Binder changes against a Serendipita GSKIP domain-containing protein

The target is a GSKIP domain-containing protein from Serendipita, or possibly one domain of it.

Target sequence: MAAASTENFYKAELNRTMRENAFGLKSWTMIPASSTADELHSAVVRVELLEGMTVYIRLTYVGYEIIADPSTQESQSPQMEISESLDELLRALSPAFNQAYTEKLMTRLNRVLVH

Starting minibinder: SEEEEEELEEELEEILERLEELLKRFEENGNFDEEEFREIRREYGRALRKYIRDLPDSKFTELENLFDEIRSIFRAVIA

Folding the sequences together gives this model.
């Protein structure tokens, strides 16, 4: 079938975007896909913020959202805010990430100006 | 469909133009419009997910080249 549904673009994209944003985080770990069909069309990462908090972020068709720990039995909130980009979500969530992001942006932009 | 591919290509070309213009203005006068940069990043994320949702079987090289080019510029700025 042309749709080759075994390939998980969301896992690849989330992994790539997490690597790009790692500069402002303590650590992160992709959560392995479960056996459910929905796990083939989404990806989840566990993130440890510089503030010491742990959050779980899911990427789907609609964007990035914070979810409850997938190991719990409680239902996910149906009204989680969706972010269009991971860095926007992290900047809003983590003051330390936002500070690191701003410093990195200014440093990179100043290098462009000098050259 | 071809129509969807063409529409997305035009969307990405507009995003690239806005990004290049933002950086050109920064180089010319030292002002970085961060709100415009944020909007561009949001539109890129939305476009990428639209590509995956609506065109999962596409082999449209021009689209992938545009996504890669824009991402490369983002990496030069912030990653």
């Amino acid at each position: 079938m042309a749709a080759a549904s075994t390939e998980n673009f969301y896992k690849a994209e989330l992994n790539r975007t997490m690597r790009e944003n790692a500069f402002g985080l303590k650590s992160w770990t992709m959560i392995p896909a479960s056996s459910t069909a929905d796990e083939l069309h989404s990806a989840v990462v566990r993130v440890e913020l510089l503030e010491g908090m742990t959050v779980y972020i899911r990427l789907t068709y609609v964007g990035y959202e914070i979810i409850a720990d997938p190991s719990t039995q409680e239902s996910q909130s149906p009204q989680m805010e969706i972010s269009e980009s991971l860095d926007e979500l992290l900047r809003a969530l983590s003051p330390a990430f936002n500070q690191a992001y701003t410093e990195k942006l200014m440093t990179r932009l100043n290098r462009v100006l000098v050259h | 469909s071809e129509e969807e591919e063409e529409e997305l290509e035009e969307e990405l070309e507009e995003i690239l133009e806005r990004l290049e213009e933002l950086l050109k203005r920064f180089e010319e006068n030292g002002n970085f419009d961060e709100e415009e940069f944020r909007e561009i990043r949001r539109e890129y994320g939305r476009a990428l997910r639209k590509y995956i949702r609506d065109l999962p079987d596409s082999k449209f090289t021009e689209l992938e080249n545009l996504f890669d080019e824009i991402r490369s510029i983002f990496r030069a700025v912030i990653a």

All structures and effects described here come from computational prediction, and none has been measured in an experiment.

The first candidate makes the change R46->Q in the starting binder, the initial baseline, and the predicted effect is negative. R46, on binder helix 2, lies against target E84 and forms a salt bridge with it. Glutamine is polar but uncharged, so losing that pairing is the likely cost. The candidate has no reliably modelled position on the target, leaving its new contacts unknown.

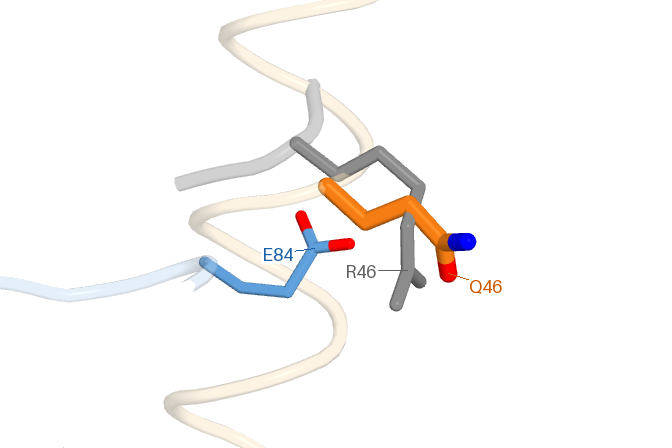
R46->Q beside target E84, with the old side chain in gray, the new one in orange and target residues in blue. Here and below, any dashes link polar atoms that lie close in one sampled model; the text counts only contacts that most of the models share.

A79->D also has a negative predicted effect. The binder's terminal A79 touches target E20 and makes a backbone hydrogen bond to target R108. The new arrangement is uncertain, but aspartate would add negative charge near E20, and repulsion is a plausible cause.

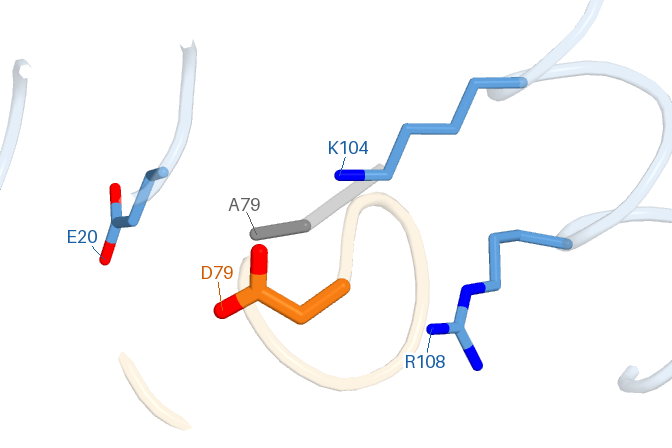
A79->D with target E20, K104 and R108.

For F32->V/R38->E, the predicted effect is strongly negative. Binder loop residue F32 rests on target L105 and L109, which the shorter valine may not reach. Binder R38 sits near the like charge of target R91, so glutamate looks sensible on paper. With both changes made together and no dependable complex, their contributions cannot be separated.

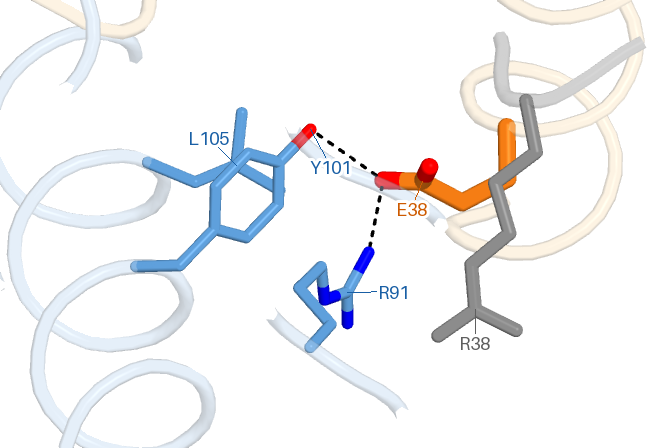
R38->E with target R91, Y101 and L105.

F32->M/I78->R has a large negative predicted effect. In the baseline, F32 and helix 3 residue I78 together cover target Y101, L105 and L109. Methionine gives up the aromatic ring, and arginine brings a charge to this largely nonpolar surface. Either could be responsible, and the candidate's placement is too uncertain to say more.

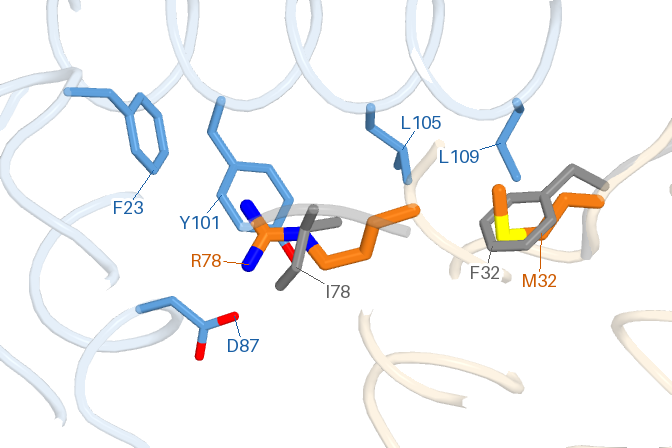
F32->M/I78->R overlaid on the baseline's pose, with target F23, D87, Y101, L105 and L109.

With R49->F/R71->Q, the predicted effect is again strongly negative. Binder R49 lies along target Y61, V62 and G63, hydrogen bonds to the backbone of Y61 and E84, and pairs with the charge of E84. Binder R71 forms salt bridges with target E13 and E20, though it also presses against the positive target R16. Neither replacement can form a salt bridge, which may be why no convincing complex emerges.

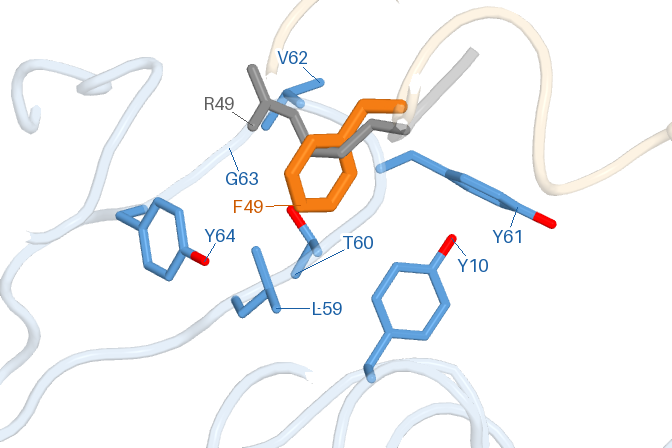
R49->F overlaid on the baseline's pose, with target Y10 and L59 through Y64.

The predicted effect of R41->Y is negative. From binder helix 2, R41 leans on target D87 and forms a salt bridge with it. Tyrosine offers bulk without charge. Its contacts cannot be read reliably, but the result suggests that this acidic site prefers a positive partner.

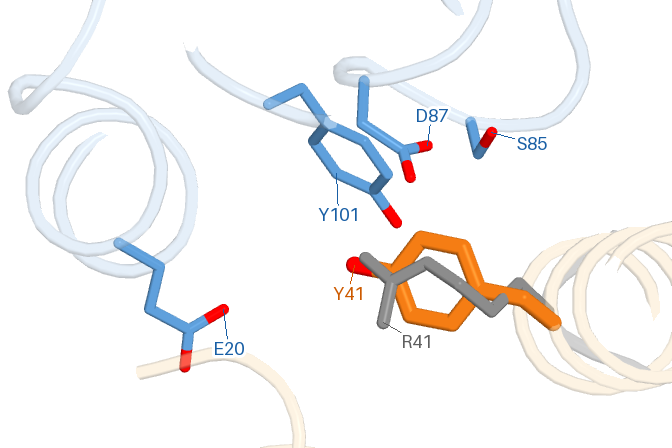
R41->Y with target E20, S85, D87 and Y101.

F32->Y/A76->E gives a strongly negative predicted effect. Tyrosine adds a hydroxyl to the ring that meets target L105 and L109, where burying a polar group could be costly. Binder A76 only grazes target R108, and although glutamate might pair with that arginine, there is no trustworthy structure to show it. Neither change can be blamed alone.

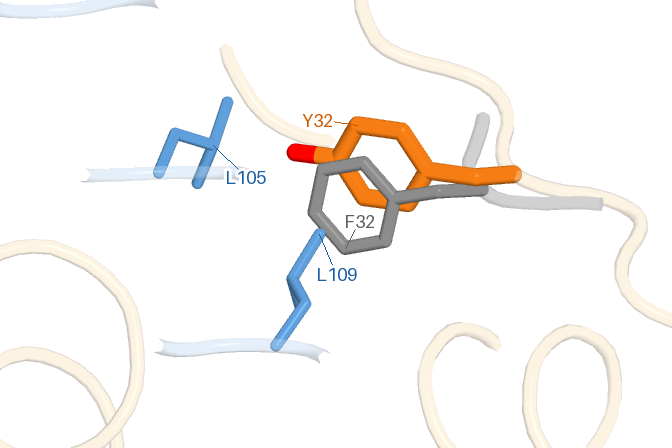
F32->Y with target L105 and L109.

For F26->I/R41->H/R71->K, the predicted effect is large and negative. F26, on binder helix 1, covers target L109 and L113, and isoleucine offers less surface. Mostly neutral histidine is a poor substitute opposite target D87, while lysine keeps its charge but may not span target E13 and E20 as arginine does. These are inferences from the baseline, since the candidate's position is unresolved.

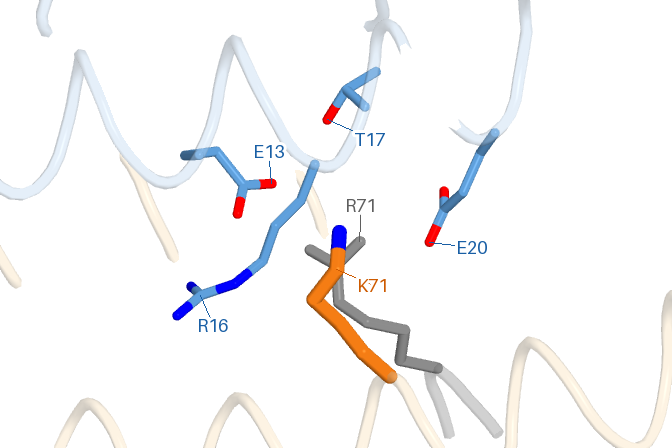
R71->K with target E13, R16, T17 and E20.

A76->Q has a positive predicted effect, and this candidate becomes the baseline. On binder helix 3, alanine and glutamine alike make only glancing contact with target R108. Glutamine is longer and able to hydrogen bond, but the contacts do not explain the gain.

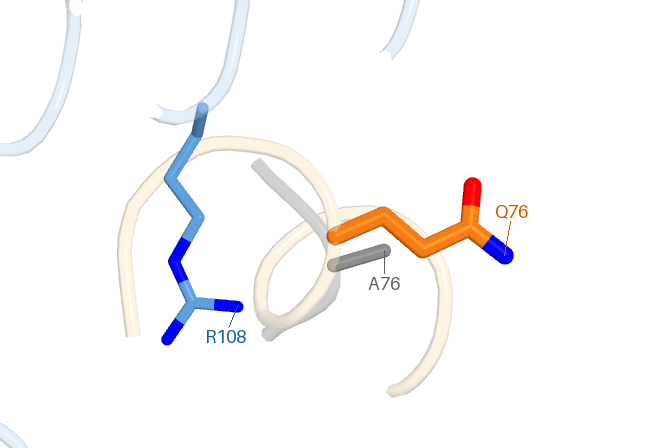
A76->Q with target R108.

Against that baseline, the predicted effect of F26->T/R49->L is negative. Binder F26 covers target L109, V112 and L113, whereas the small threonine just brushes L113. Binder L49 still meets target G63 and E84, but lacks the arginine's salt bridge and hydrogen bonds to the target backbone. Binder R42 also stops packing against target E88. Both nonpolar and polar contacts thin out, and either loss could matter.

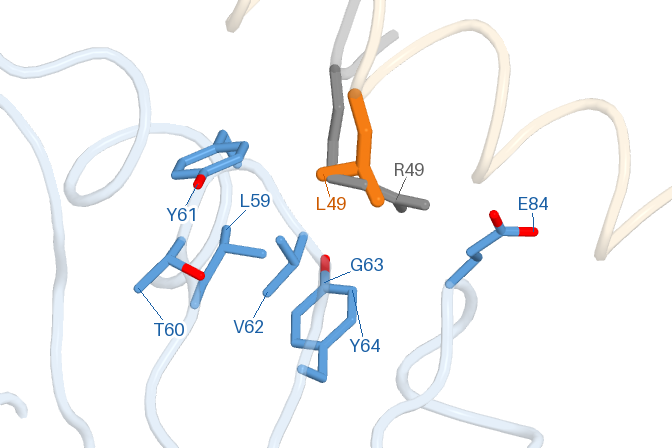
R49->L with target L59 through Y64 and E84.

F26->Y/E34->R/A79->D produces a strongly negative predicted effect. Binder E34 forms a salt bridge with target R91, so arginine there would turn attraction into repulsion. The other changes put a hydroxyl near target L109, V112 and L113 and repeat the aspartate near target E20 that is unfavorable alone. No reliable complex is available to show how these combine.

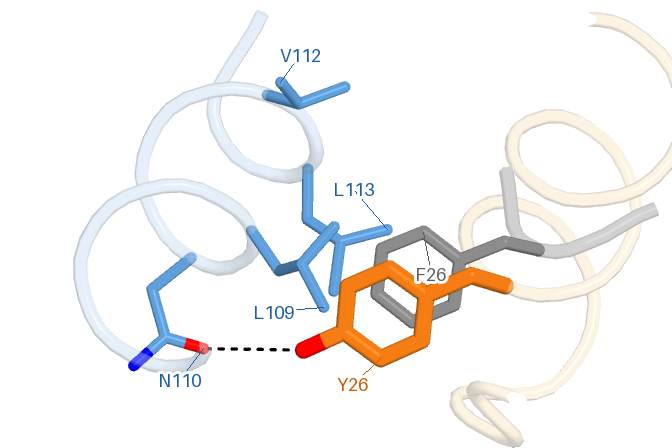
F26->Y with target L109, N110, V112 and L113.

With R38->Q/I52->N, the predicted effect is positive, and both helix 2 changes enter the baseline. Binder Q38 removes the positive charge beside target R91 and hydrogen bonds to target Y101, plausibly exchanging a repulsion for an attraction. Binder N52 keeps the isoleucine's contact with target F9 but not with Y10. Binder L48 and R49 gain packing against F9, while R49 leaves target V62 and G63 and binder F26 leaves target V112. This candidate alone cannot divide the credit.

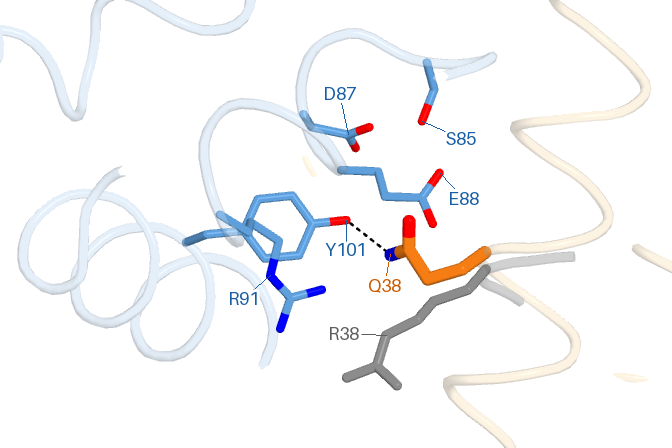
R38->Q with target S85, D87, E88, R91 and Y101.

The predicted effect of Q38->S/K59->V is strongly negative. Serine may be too short to maintain the hydrogen bond from binder Q38 to target Y101. K59, in a binder loop, hardly reaches target M1, but a branched valine could alter the loop's shape. The candidate cannot be placed with confidence, so both explanations stay open.

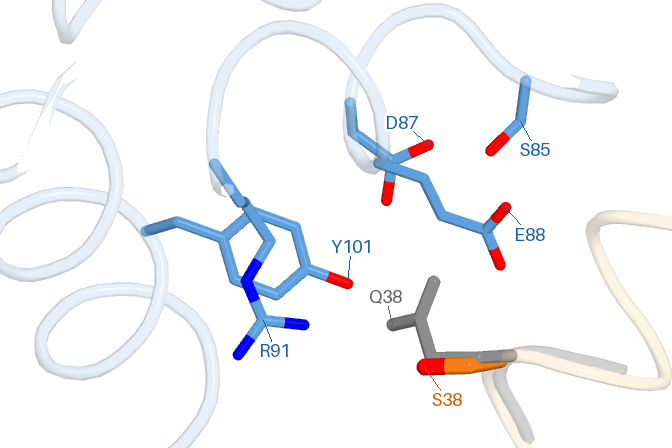
Q38->S with target S85, D87, E88, R91 and Y101.

E34->I/R41->F has a negative predicted effect. Binder I34 still touches target L105, and binder F41 lies against target S85 and D87, but the salt bridges to target R91 and D87 are gone. Elsewhere, binder R75 gains a backbone hydrogen bond to target R108, and binder V77 meets target L109. The added contacts apparently do not make up for the lost charge pairing.

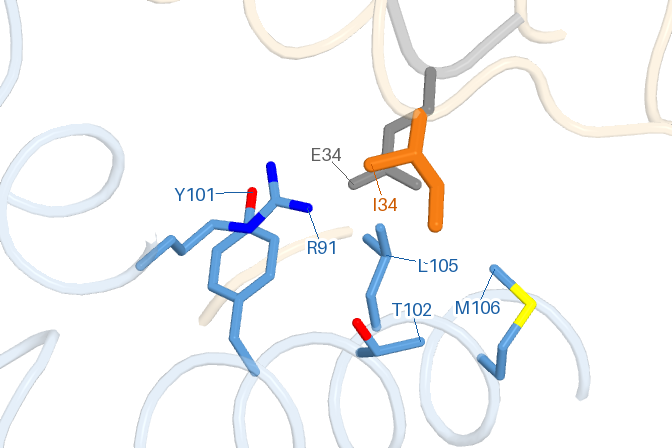
E34->I with target R91, Y101, T102, L105 and M106.

For F60->S/R75->H, the predicted effect is positive, and both changes carry forward. In the preceding baseline, binder R75 has no consistent target partner, whereas histidine sits against target E20 and hydrogen bonds to it. Binder R71 regains its salt bridge with target E13, and binder R41 and R49 regain packing against target D87 and G63, respectively. Binder loop position 60 has no lasting target contact with either residue. Histidine offers the more visible explanation, though an indirect contribution from serine is possible.

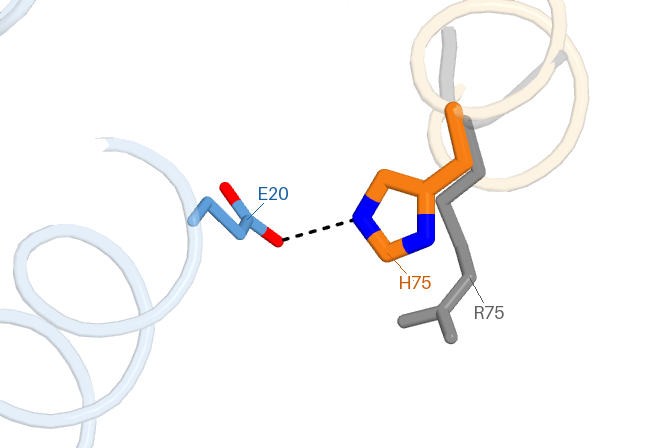
R75->H with target E20.

N52->I, a return to the starting residue, has a large negative predicted effect. Both side chains touch target F9, but with isoleucine, binder R49 loses its own contact with that ring. This single change shows that asparagine matters in the current baseline, perhaps because it lets R49 settle against F9. A more hydrophobic residue is not automatically a better neighbor for an aromatic ring.

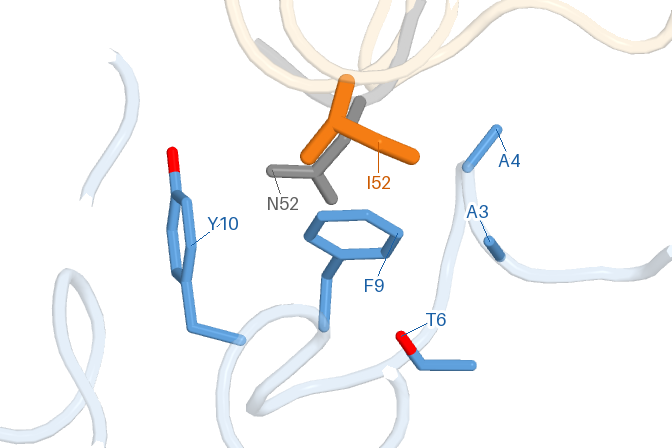
N52->I with target A3, A4, T6, F9 and Y10.

F37->Y/A79->G is roughly neutral in its predicted effect, so the baseline stays. Either ring at binder position 37 only skims target Y101. Glycine loses the backbone hydrogen bond from binder A79 to target R108 and scarcely reaches target E20. Meanwhile, binder H75 and I78 gain backbone hydrogen bonds to target R108 and K104, respectively, and binder Q38 meets target E88. The gains and losses may simply cancel.

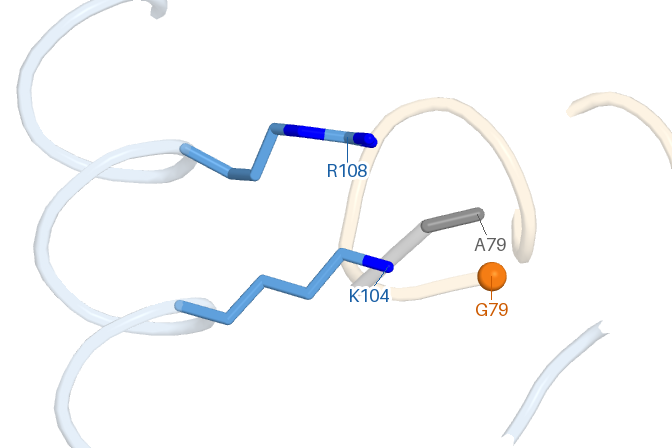
A79->G with target K104 and R108.

The predicted effect of E27->K/G45->L/R53->H is positive, and all three changes are kept. On binder helix 2, G45 has only marginal contact with target E84, while leucine packs against target S85 and is generally better suited to a helix. Binder position 27 touches target V112 before and after, and binder H53 stays against target Y61 without the arginine's hydrogen bond. Binder H75 and I78 gain backbone hydrogen bonds to target R108 and K104. In exchange, binder R41 loses packing against target D87, and target E13 loses its contact with binder L48 and its salt bridge with binder R71. Leucine may fill a gap, but its contribution is not isolated.

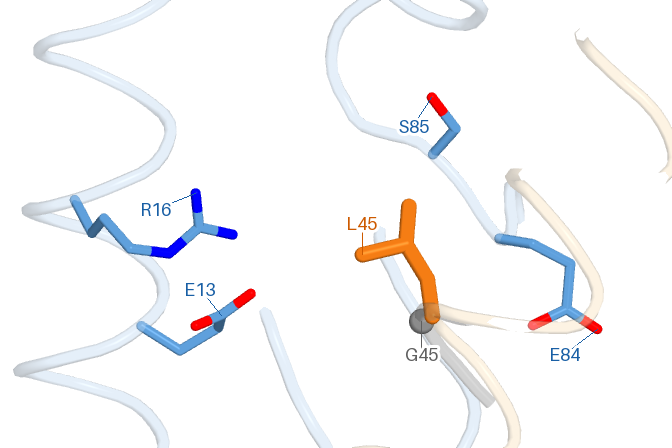
G45->L with target E13, R16, E84 and S85.

This candidate is the best overall, with a confidently modelled interface and a large positive predicted effect relative to the start. It carries E27->K/R38->Q/G45->L/I52->N/R53->H/F60->S/R75->H/A76->Q.

Final sequence: SEEEEEELEEELEEILERLEELLKRFKENGNFDEEEFQEIRREYLRALRKYNHDLPDSKSTELENLFDEIRSIFHQVIA

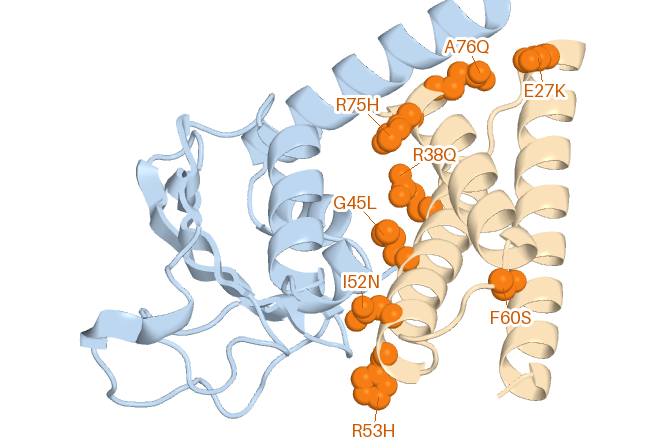
The whole final complex, with the target in pale blue, the binder in pale orange and side chains that differ from the start as orange spheres.

The predictions favor a binder whose helix 2 matches the target's charges. Binder R41 pairs with target D87, R42 with target E88, and R46 and R49 with target E84, while R49 also hydrogen bonds to the target backbone. Single changes support arginine at positions 41 and 46, whereas R49 is changed only in combination and R42 is untested. Near target R91, the favored binder has acidic E34 and neutral Q38, which reaches target Y101.

Beside target F9, the predictions clearly prefer asparagine to isoleucine at binder position 52. They also favor binder Q76 over alanine, for unclear reasons. Binder F26 and F32 supply nonpolar rings for the surface around target L109, and binder H75, Q76 and I78 hold the end of helix 3 near target R108 and K104 through backbone hydrogen bonds. Binder K27, L45, H53, S60 and H75, like Q38, are supported only as parts of combined changes.

The predictions argue against trading helix 2 salt bridges for neutral or hydrophobic side chains, and against aspartate at binder position 79 near target E20. Every candidate that replaces binder F26, F32, R71 or I78 also fares worse, so keeping those residues is the safer choice, although none is tested alone.